Designing a nanobody against a DUF6705 domain-containing protein from Weeksellaceae

Target sequence: MKKIILLIIVNIFLSCNAQEYPLRTYGIEFPKDSYLKDTTNELSQYEGVWKATWSNKTIFITLKKIKYYKDFLDSRAYYADILIGKFKVSDNNGNILFDNTNIIDDKAKIKGTNFGKSDNKYSLFYIDRDLCGITGDIIINFIDSAKTKLQWIYSKDTNWIDTDCFYYDKPASERPDPLPYNIIFTKQ

Starting nanobody, numbered sequentially along the chain: QVQLQESGGGLVQAGGSLRLSCAASGSTSNIIFVGWYRQAPGKEREFVAGIIDDGYTVYADSVKGRFTISRDNAKNTVYLQMNSLKPEDTAVYYCAVKLDDGSFFISKIIKNMDYWGQGTQVTVSS

Co-folded model of the target and the binder:
């Protein structure tokens, strides 16, 4: 009886642990409150402060790994390790053009989704509530063995601008455009 | 497979209010956008309002200031609060969802929704 009770207790404790899956888990449905975890620390390699310059602008992006709860109308809501991005853009005179570095993590304007199945590239999305909901897709990957150079490809949705947006009537050249499109970031 | 069930439709006089509900069930992993659409008799279905998983909301010009989309994730439900209703708001209202396909372009999402509800009738009398 004591050995059977111990086996039952051990099984209960094991069954109470969160079910964990590697980030590169595709094509299955996992139980509610499962955890897509960065078990190999692949995402951790992206963390840090990254710098790029283009057109008289300098951007610093802080990439940070967080444990994010995905629960948007999801009866099997789950946790995932994702990267978030917060950025500051300045001109060559030191004027700050955009700065969201103090936003809380849940409101980060850049949030990761997952690695591509076959290409070792990591996908993120951008949404900027302060710029009338500009959205875009971001893909990143390392280009060097030391993992100090980051390829950044950003595609902006140019086909949706609310008519009451403060820049609706401006030509494309005068619209806010905080992020570079195709550039290499260097780890600081 | 996602299943969507709308409720809250009915008959209301012009100037009145209704609240529509859309309850999601089934394989709801990776929903990134929920939209309300409407179709009046003899017309094409048109976008009304949408919300992304980040909480950002978008509206058709014809309903801005009168309609509000909101969500209750604990109930797996999205709402459309419709105020100041007009006879031209008369339509069947549909809920639809978009699953993550790797792009967050709102302009693309609203044209390519993945699953649709059965619809609920809203009739606004003058």
């Amino acid at each position: 009886m004591k050995k059977i009770i111990l086996l039952i207790i051990v099984n209960i404790f094991l069954s109470c642990n969160a079910q964990e899956y590697p980030l590169r888990t595709y094509g299955i449905e996992f139980p509610k409150d499962s955890y897509l975890k960065d078990t190999t620390n692949e995402l951790s390699q992206y963390e840090g402060v990254w710098k790029a310059t283009w057109s008289n602008k300098t951007i610093f992006i802080t990439l940070k790994k967080i444990k994010y709860y995905k629960d948007f109308l999801d009866s099997r809501a789950y946790y995932a390790d994702i990267l978030i991005g917060k950025f500051k853009v300045s001109d060559n005179n030191g004027n700050i053009l955009f700065d969201n570095t103090n936003i809380i993590d849940d409101k980060a304007k850049i949030k990761g989704t997952n690695f591509g199945k076959s290409d070792n590239k990591y996908s993120l999305f951008y949404i900027d509530r302060d710029l009338c909901g500009i959205t875009g897709d971001i893909i990143i990957n390392f280009i060097d063995s030391a993992k100090t150079k980051l390829q950044w490809i950003y595609s902006k949705d140019t086909n949706w601008i609310d008519t009451d947006c403060f820049y609706y009537d401006k030509p494309a050249s005068e619209r806010p455009d905080p992020l570079p499109y195709n550039i290499i970031f260097t780890k600081q | 497979q996602v299943q969507l069930q709308e409720s809250g439709g009915g008959l209301v006089q012009a100037g009145g209010s209704l609240r529509l509900s859309c309850a999601a069930s089934g394989s709801t992993s990776n929903i990134i956008f929920v939209g309300w659409y409407r179709q009046a008799p003899g017309k094409e279905r048109e976008f009304v309002a949408g919300i992304i998983d980040d909480g950002y909301t978008v509206y058709a010009d014809s309903v801005k200031g009168r309609f509000t989309i909101s969500r209750d994730n604990a109930k797996n439900t999205v709402y459309l609060q419709m105020n100041s209703l007009k006879p031209e708001d008369t339509a069947v209202y549909y809920c639809a969802v978009k699953l993550d396909d790797g792009s967050f372009f709102i302009s693309k999402i609203i044209k390519n929704m993945d699953y649709w509800g059965q619809g609920t009738q809203v009739t606004v009398s003058s």

All structures and effects on binding described here are inferred by computation, and none has been observed in an experiment.

1. The change I51L in the binder's CDR2 is predicted to be deleterious. Both side chains lie against target F72, so the local contacts do not explain the result, although binder I106 also loses touch with target W160. The starting sequence remains the best design so far.

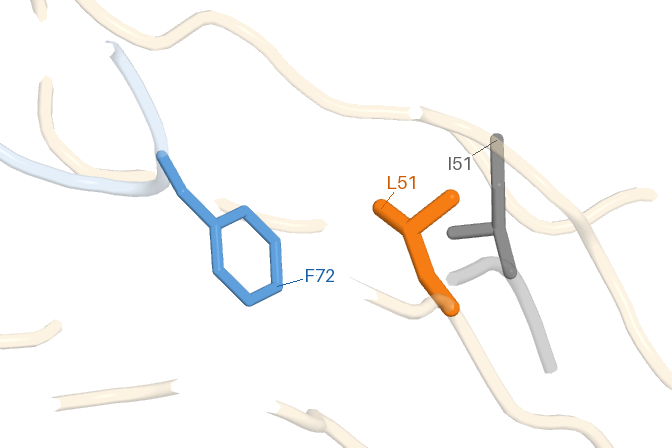
I51L beside target F72, with the old side chain in gray, the new one in orange and target residues in blue. The close-ups each come from a single predicted structure, whose polar contacts are dashed; the text counts only contacts that most of the models share.

2. N30D, in CDR1, is expected to enhance affinity. The asparagine has no stable partner, whereas the aspartate forms a hydrogen bond with target Y78. A carboxylate is a good acceptor for a tyrosine hydroxyl, which may outweigh the contacts lost elsewhere. N30D is carried forward.

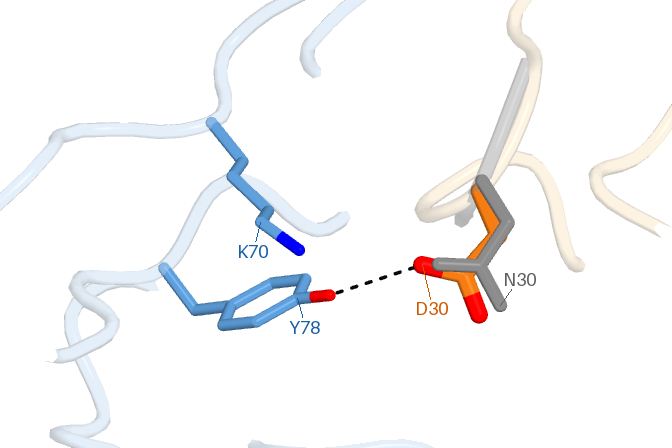
N30D with target K70 and Y78.

3. With I51V/I106L, the modelled interface deteriorates. V51 still reaches target F72. In CDR3, leucine keeps the backbone hydrogen bond to target D157 but loses the isoleucine's packing against target T135 and W160. Side-chain shape may matter at 106, though the two effects cannot be separated. Neither change is kept.

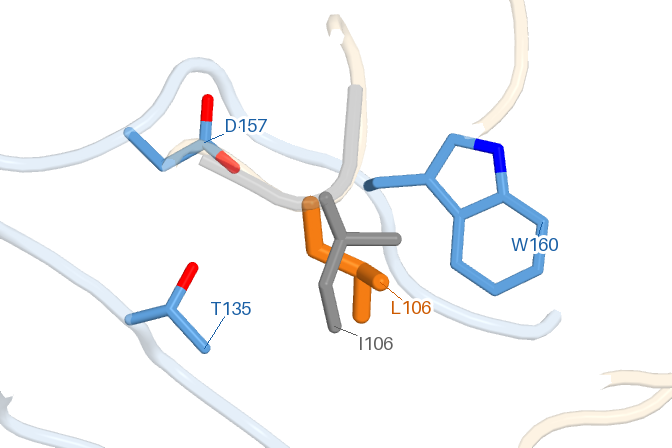
I106L with target T135, D157 and W160.

4. F104Y, in CDR3, is predicted to be neutral. Tyrosine retains the contact with target F125 and the backbone hydrogen bond to target D137, but gives up those with target T113 and T135. Binder D54 gains contacts that may compensate. The added hydroxyl brings no evident advantage, and F104 stays.

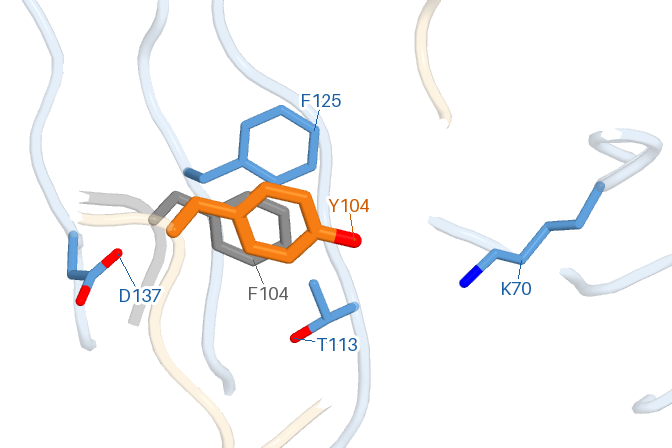
F104Y with target K70, T113, F125 and D137.

5. The CDR1 variant S27D is predicted to bind worse than the best design so far. Serine only grazes target E29, and aspartate puts a second negative charge close to it. Repulsion is the likely cost, and the serine is retained.

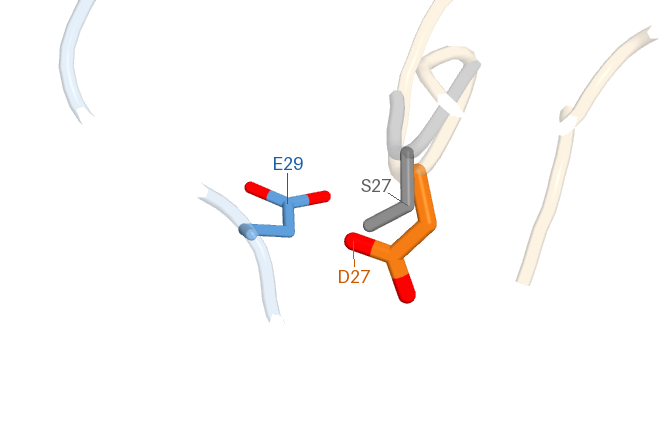
S27D next to target E29.

6. S103G, in CDR3, is expected to reduce affinity sharply and is discarded. The serine forms a hydrogen bond with target D137, which glycine, having no hydroxyl, hardly contacts. Glycine also makes a loop more flexible, so the change may both remove an anchor and loosen the neighbouring binder residues.

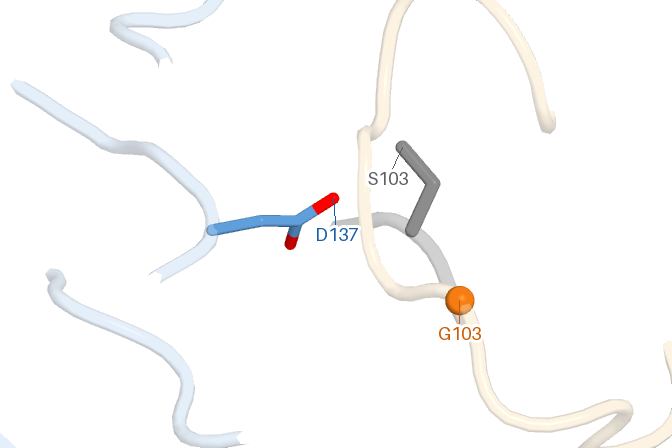
S103G next to target D137.

7. Y56L, in CDR2, is inferior by the score. Tyrosine rests against target I127, R129 and G133 and makes hydrogen bonds to the target backbone at C132 and G133. Leucine keeps only the I127 contact. This site appears to need the ring's reach and its hydroxyl, so Y56 stays.

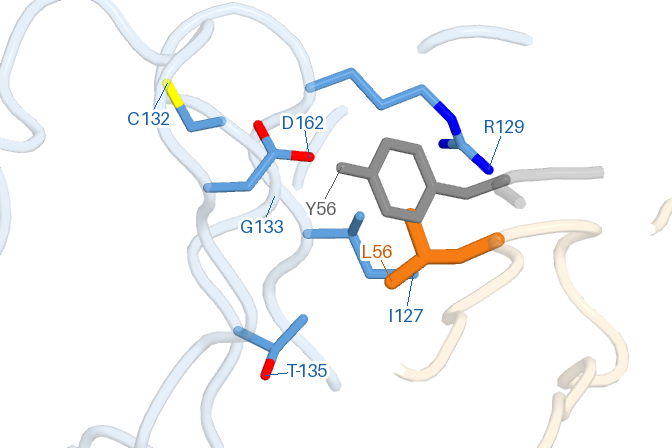
Y56L with target I127, R129, C132, G133, T135 and D162.

8. With I51F/I52L in CDR2, the modelled interface improves. F51 sits against target F72, which the isoleucine only brushes in the best design so far. L52 gives up packing with target F125 for light contact with target F72, I127 and T135. Nearby, binder A24 and V78 settle against target L73. The meeting of two aromatic rings is a plausible source of the gain, but neither change is tested alone. Both are carried forward.

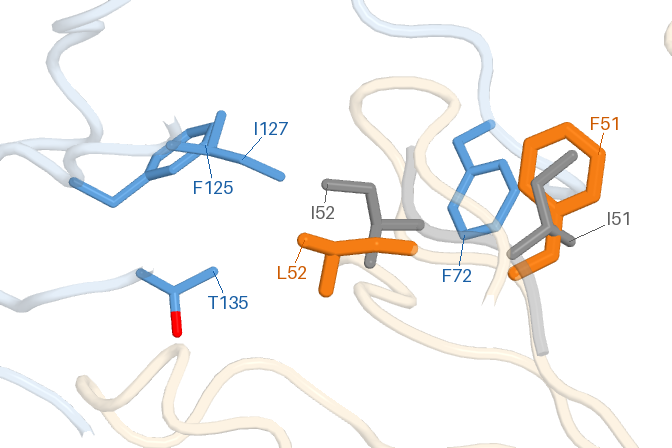
I51F/I52L with target F72, F125, I127 and T135.

9. F104R/S107G is predicted to be strongly deleterious, and the binder docks differently. Arginine leaves the phenylalanine's site at target T113 and F125, forming a salt bridge with target D119 and contacting target K121, S123 and I139. At 107, the serine's hydrogen bonds to target D157 and contact with target N159 give way to a backbone bond to target D137. The new polar contacts apparently cannot replace the original CDR3 fit. The pair is dropped.

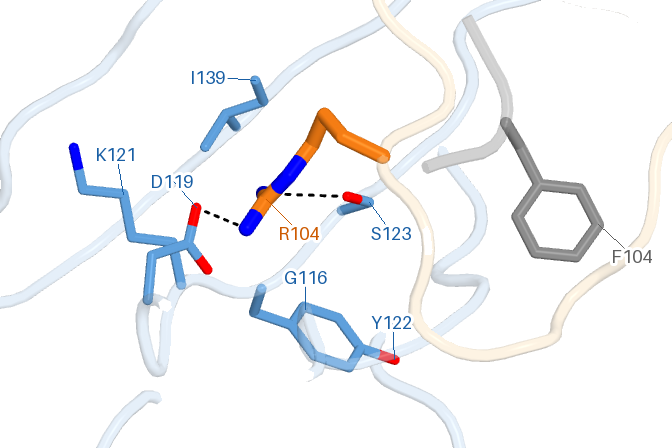
F104R with target G116, D119, K121, Y122, S123 and I139, the old binder superimposed on the new pose.

10. D30N/D53S is predicted to bind much worse, again with the binder repositioned. In the best design so far, D30 forms salt bridges with target K70 and R76 as well as its hydrogen bond to target Y78. Uncharged asparagine loses these and merely skims Y78 and the target stretch from T25 to F30. Position 53, in CDR2, touches target F72 either way. Losing the charge at 30 would fit trial 2, but D53S may share the blame. Both aspartates stay.

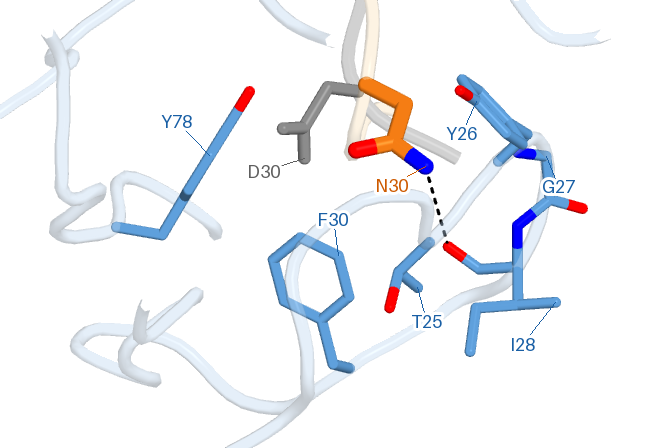
D30N with target T25, Y26, G27, I28, F30 and Y78, the old binder superimposed on the new pose.

11. G26D, in CDR1, is expected to leave affinity about the same. Glycine lies at the fringe of the interface near target S75, and aspartate makes only glancing contact with it and target D74. The new charge is probably too loosely engaged to matter, and it is not adopted.

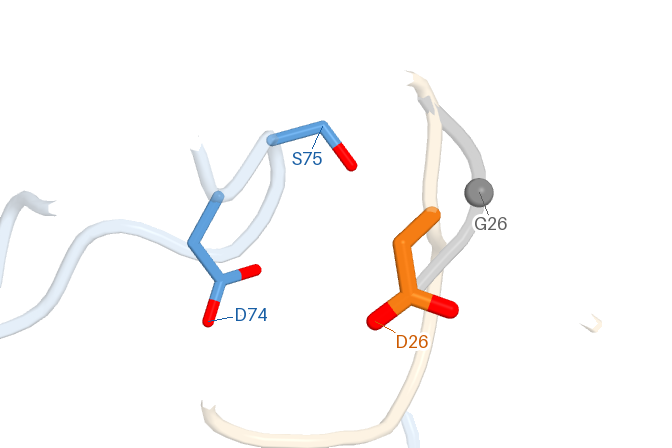
G26D with target D74 and S75.

12. The modelled interface deteriorates greatly with S29A/I106E, and the binder moves on the target. In CDR1, alanine trades the serine's faint contacts with target D74 and R76 for packing against target Y78. Glutamate at 106 finds no lasting partner, losing target T135, W160 and the backbone bond to D157. An acid seems ill suited to a nonpolar contact beside an aspartate, although its effect is not isolated. Neither change is kept.

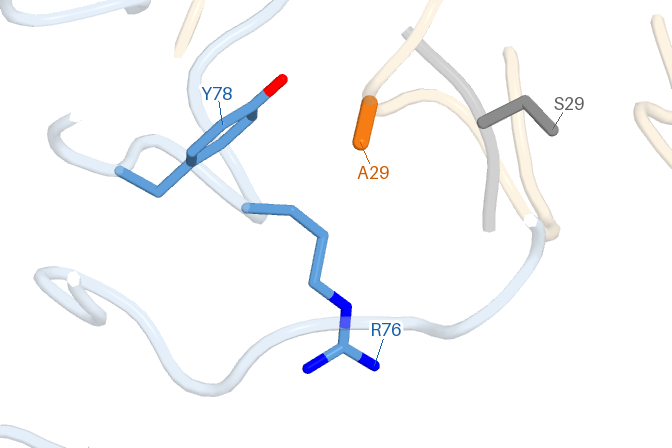
S29A with target R76 and Y78.

13. D100N, in CDR3, is level with the best design so far by the score. Both residues only brush target T113, which suggests that this charge contributes little. Binder D30 loses its contacts with target Y78 while other contacts form, so that hydrogen bond does not seem indispensable. D100 is retained.

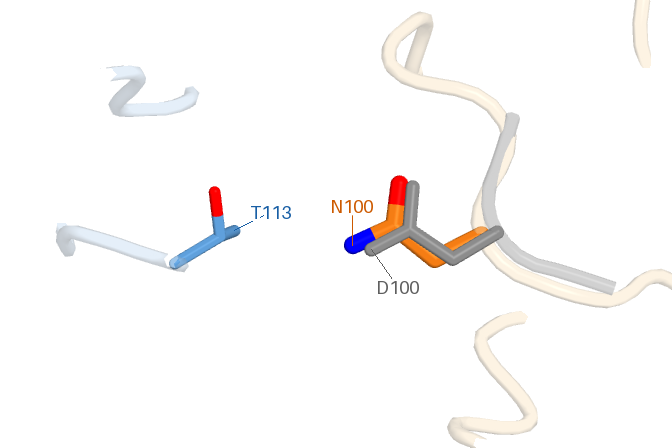
D100N next to target T113.

14. A large loss of affinity is expected from D54N/F105L, which also displaces the binder. In CDR2, asparagine loses the aspartate's salt bridge and backbone hydrogen bond to target R129, along with its contact with target I127. In CDR3, F105 spans target G136, D137, S155, K156 and D157, whereas leucine reaches only target D137 and I139. Losing either the charge pair or the broad ring could explain the result, and the pair is rejected.

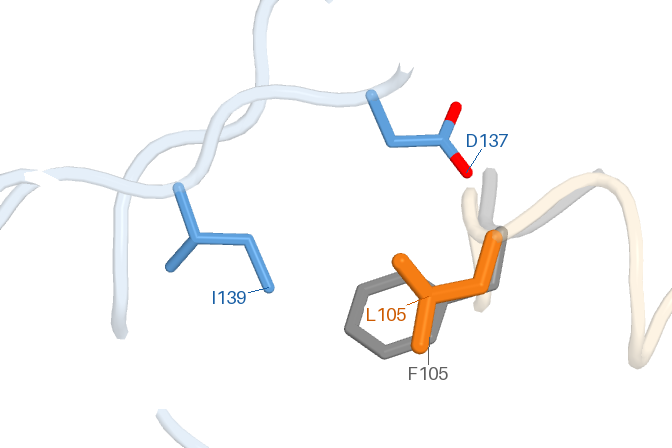
F105L with target D137 and I139, the old binder superimposed on the new pose.

15. D53V is predicted to be beneficial. Aspartate lies against target F72 with no charged partner, while valine contacts both target F72 and F125. Neighbouring binder L52 also closes against target I127. A small hydrophobic side chain probably suits this aromatic surface because it avoids the cost of stripping water from a carboxylate. D53V is carried forward.

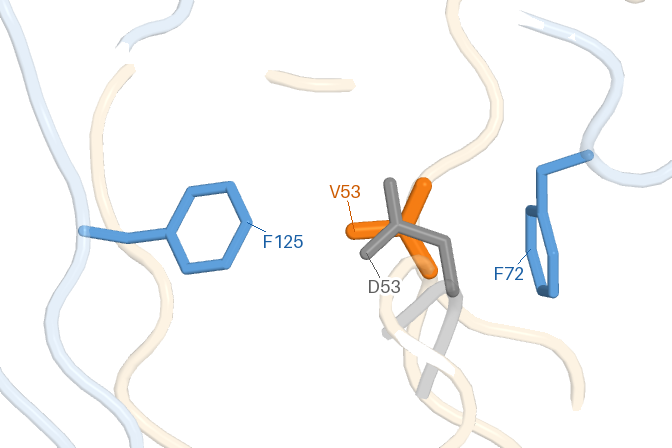
D53V with target F72 and F125.

16. F51I/D54S is far inferior by the score. Isoleucine still contacts target F72. Serine keeps the backbone hydrogen bond to target R129 but loses the salt bridge, and it touches target F125 instead of I127. Binder L52 and V53 also lose their newly gained contacts. As in trial 14, a large predicted loss accompanies removal of the charge at 54, but the loss of the ring at 51 may contribute. Neither change is kept.

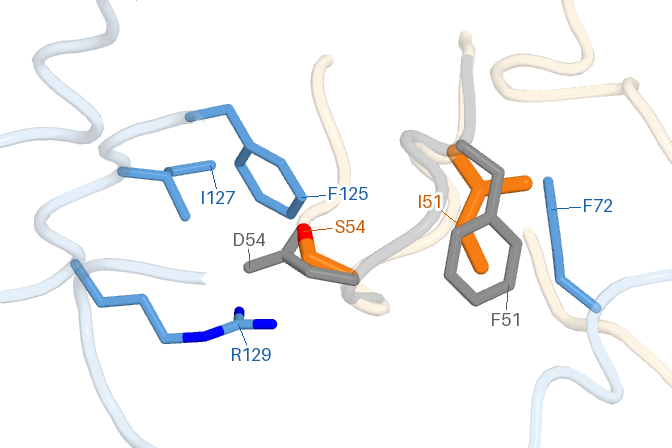
F51I/D54S with target F72, F125, I127 and R129.

The best design overall comes from trial 15 and carries N30D/I51F/I52L/D53V. It is predicted to bind far better than the starting nanobody, and its interface is modelled with confidence.

Final sequence: QVQLQESGGGLVQAGGSLRLSCAASGSTSDIIFVGWYRQAPGKEREFVAGFLVDGYTVYADSVKGRFTISRDNAKNTVYLQMNSLKPEDTAVYYCAVKLDDGSFFISKIIKNMDYWGQGTQVTVSS

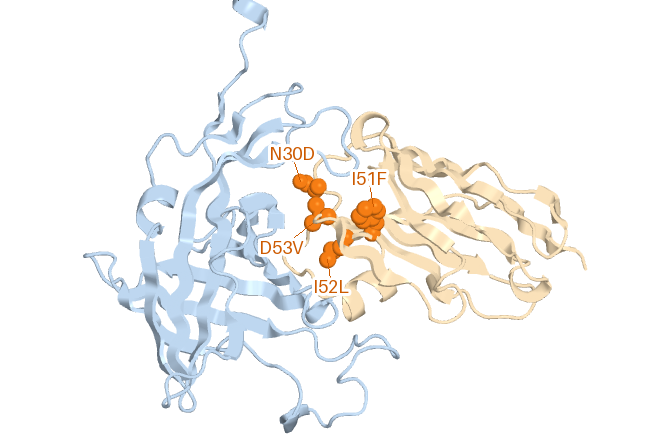
The final complex, with the target in pale blue, the binder in pale orange and the side chains that differ from the start as orange spheres.

The predictions favor a binder that covers target F72, L73, F125 and I127 with nonpolar side chains. In CDR2, that means phenylalanine at 51 together with leucine at 52, and valine at 53, supported by binder I31, V34 and V78. Beside this patch, the models prefer an aspartate at 54 to pair with target R129 and a tyrosine at 56 to reach the target backbone at C132. Aspartate is also favored at 30, near target K70, R76 and Y78, although its contacts vary between models.

In CDR3, the predictions favor a serine at 103 for target D137, an aromatic ring at 104 for target F125, and a phenylalanine at 105 across target G136, D137 and S155 to D157. They also favor isoleucine at 106 against target T135 and W160, and serine at 107 bonded to target D157. The evidence for 51, 52, 54 and 105 to 107 rests largely on paired changes and is less certain.

The single changes to avoid, by these predictions, are an acid at 27 beside target E29, glycine at 103, and leucine at 51 or 56. Designs that put a charge at 104 or 106, or remove the charge at 30 or 54, are also disfavored, each in combination with another change. The changes tried at the peripheral positions 26 and 100 make little predicted difference.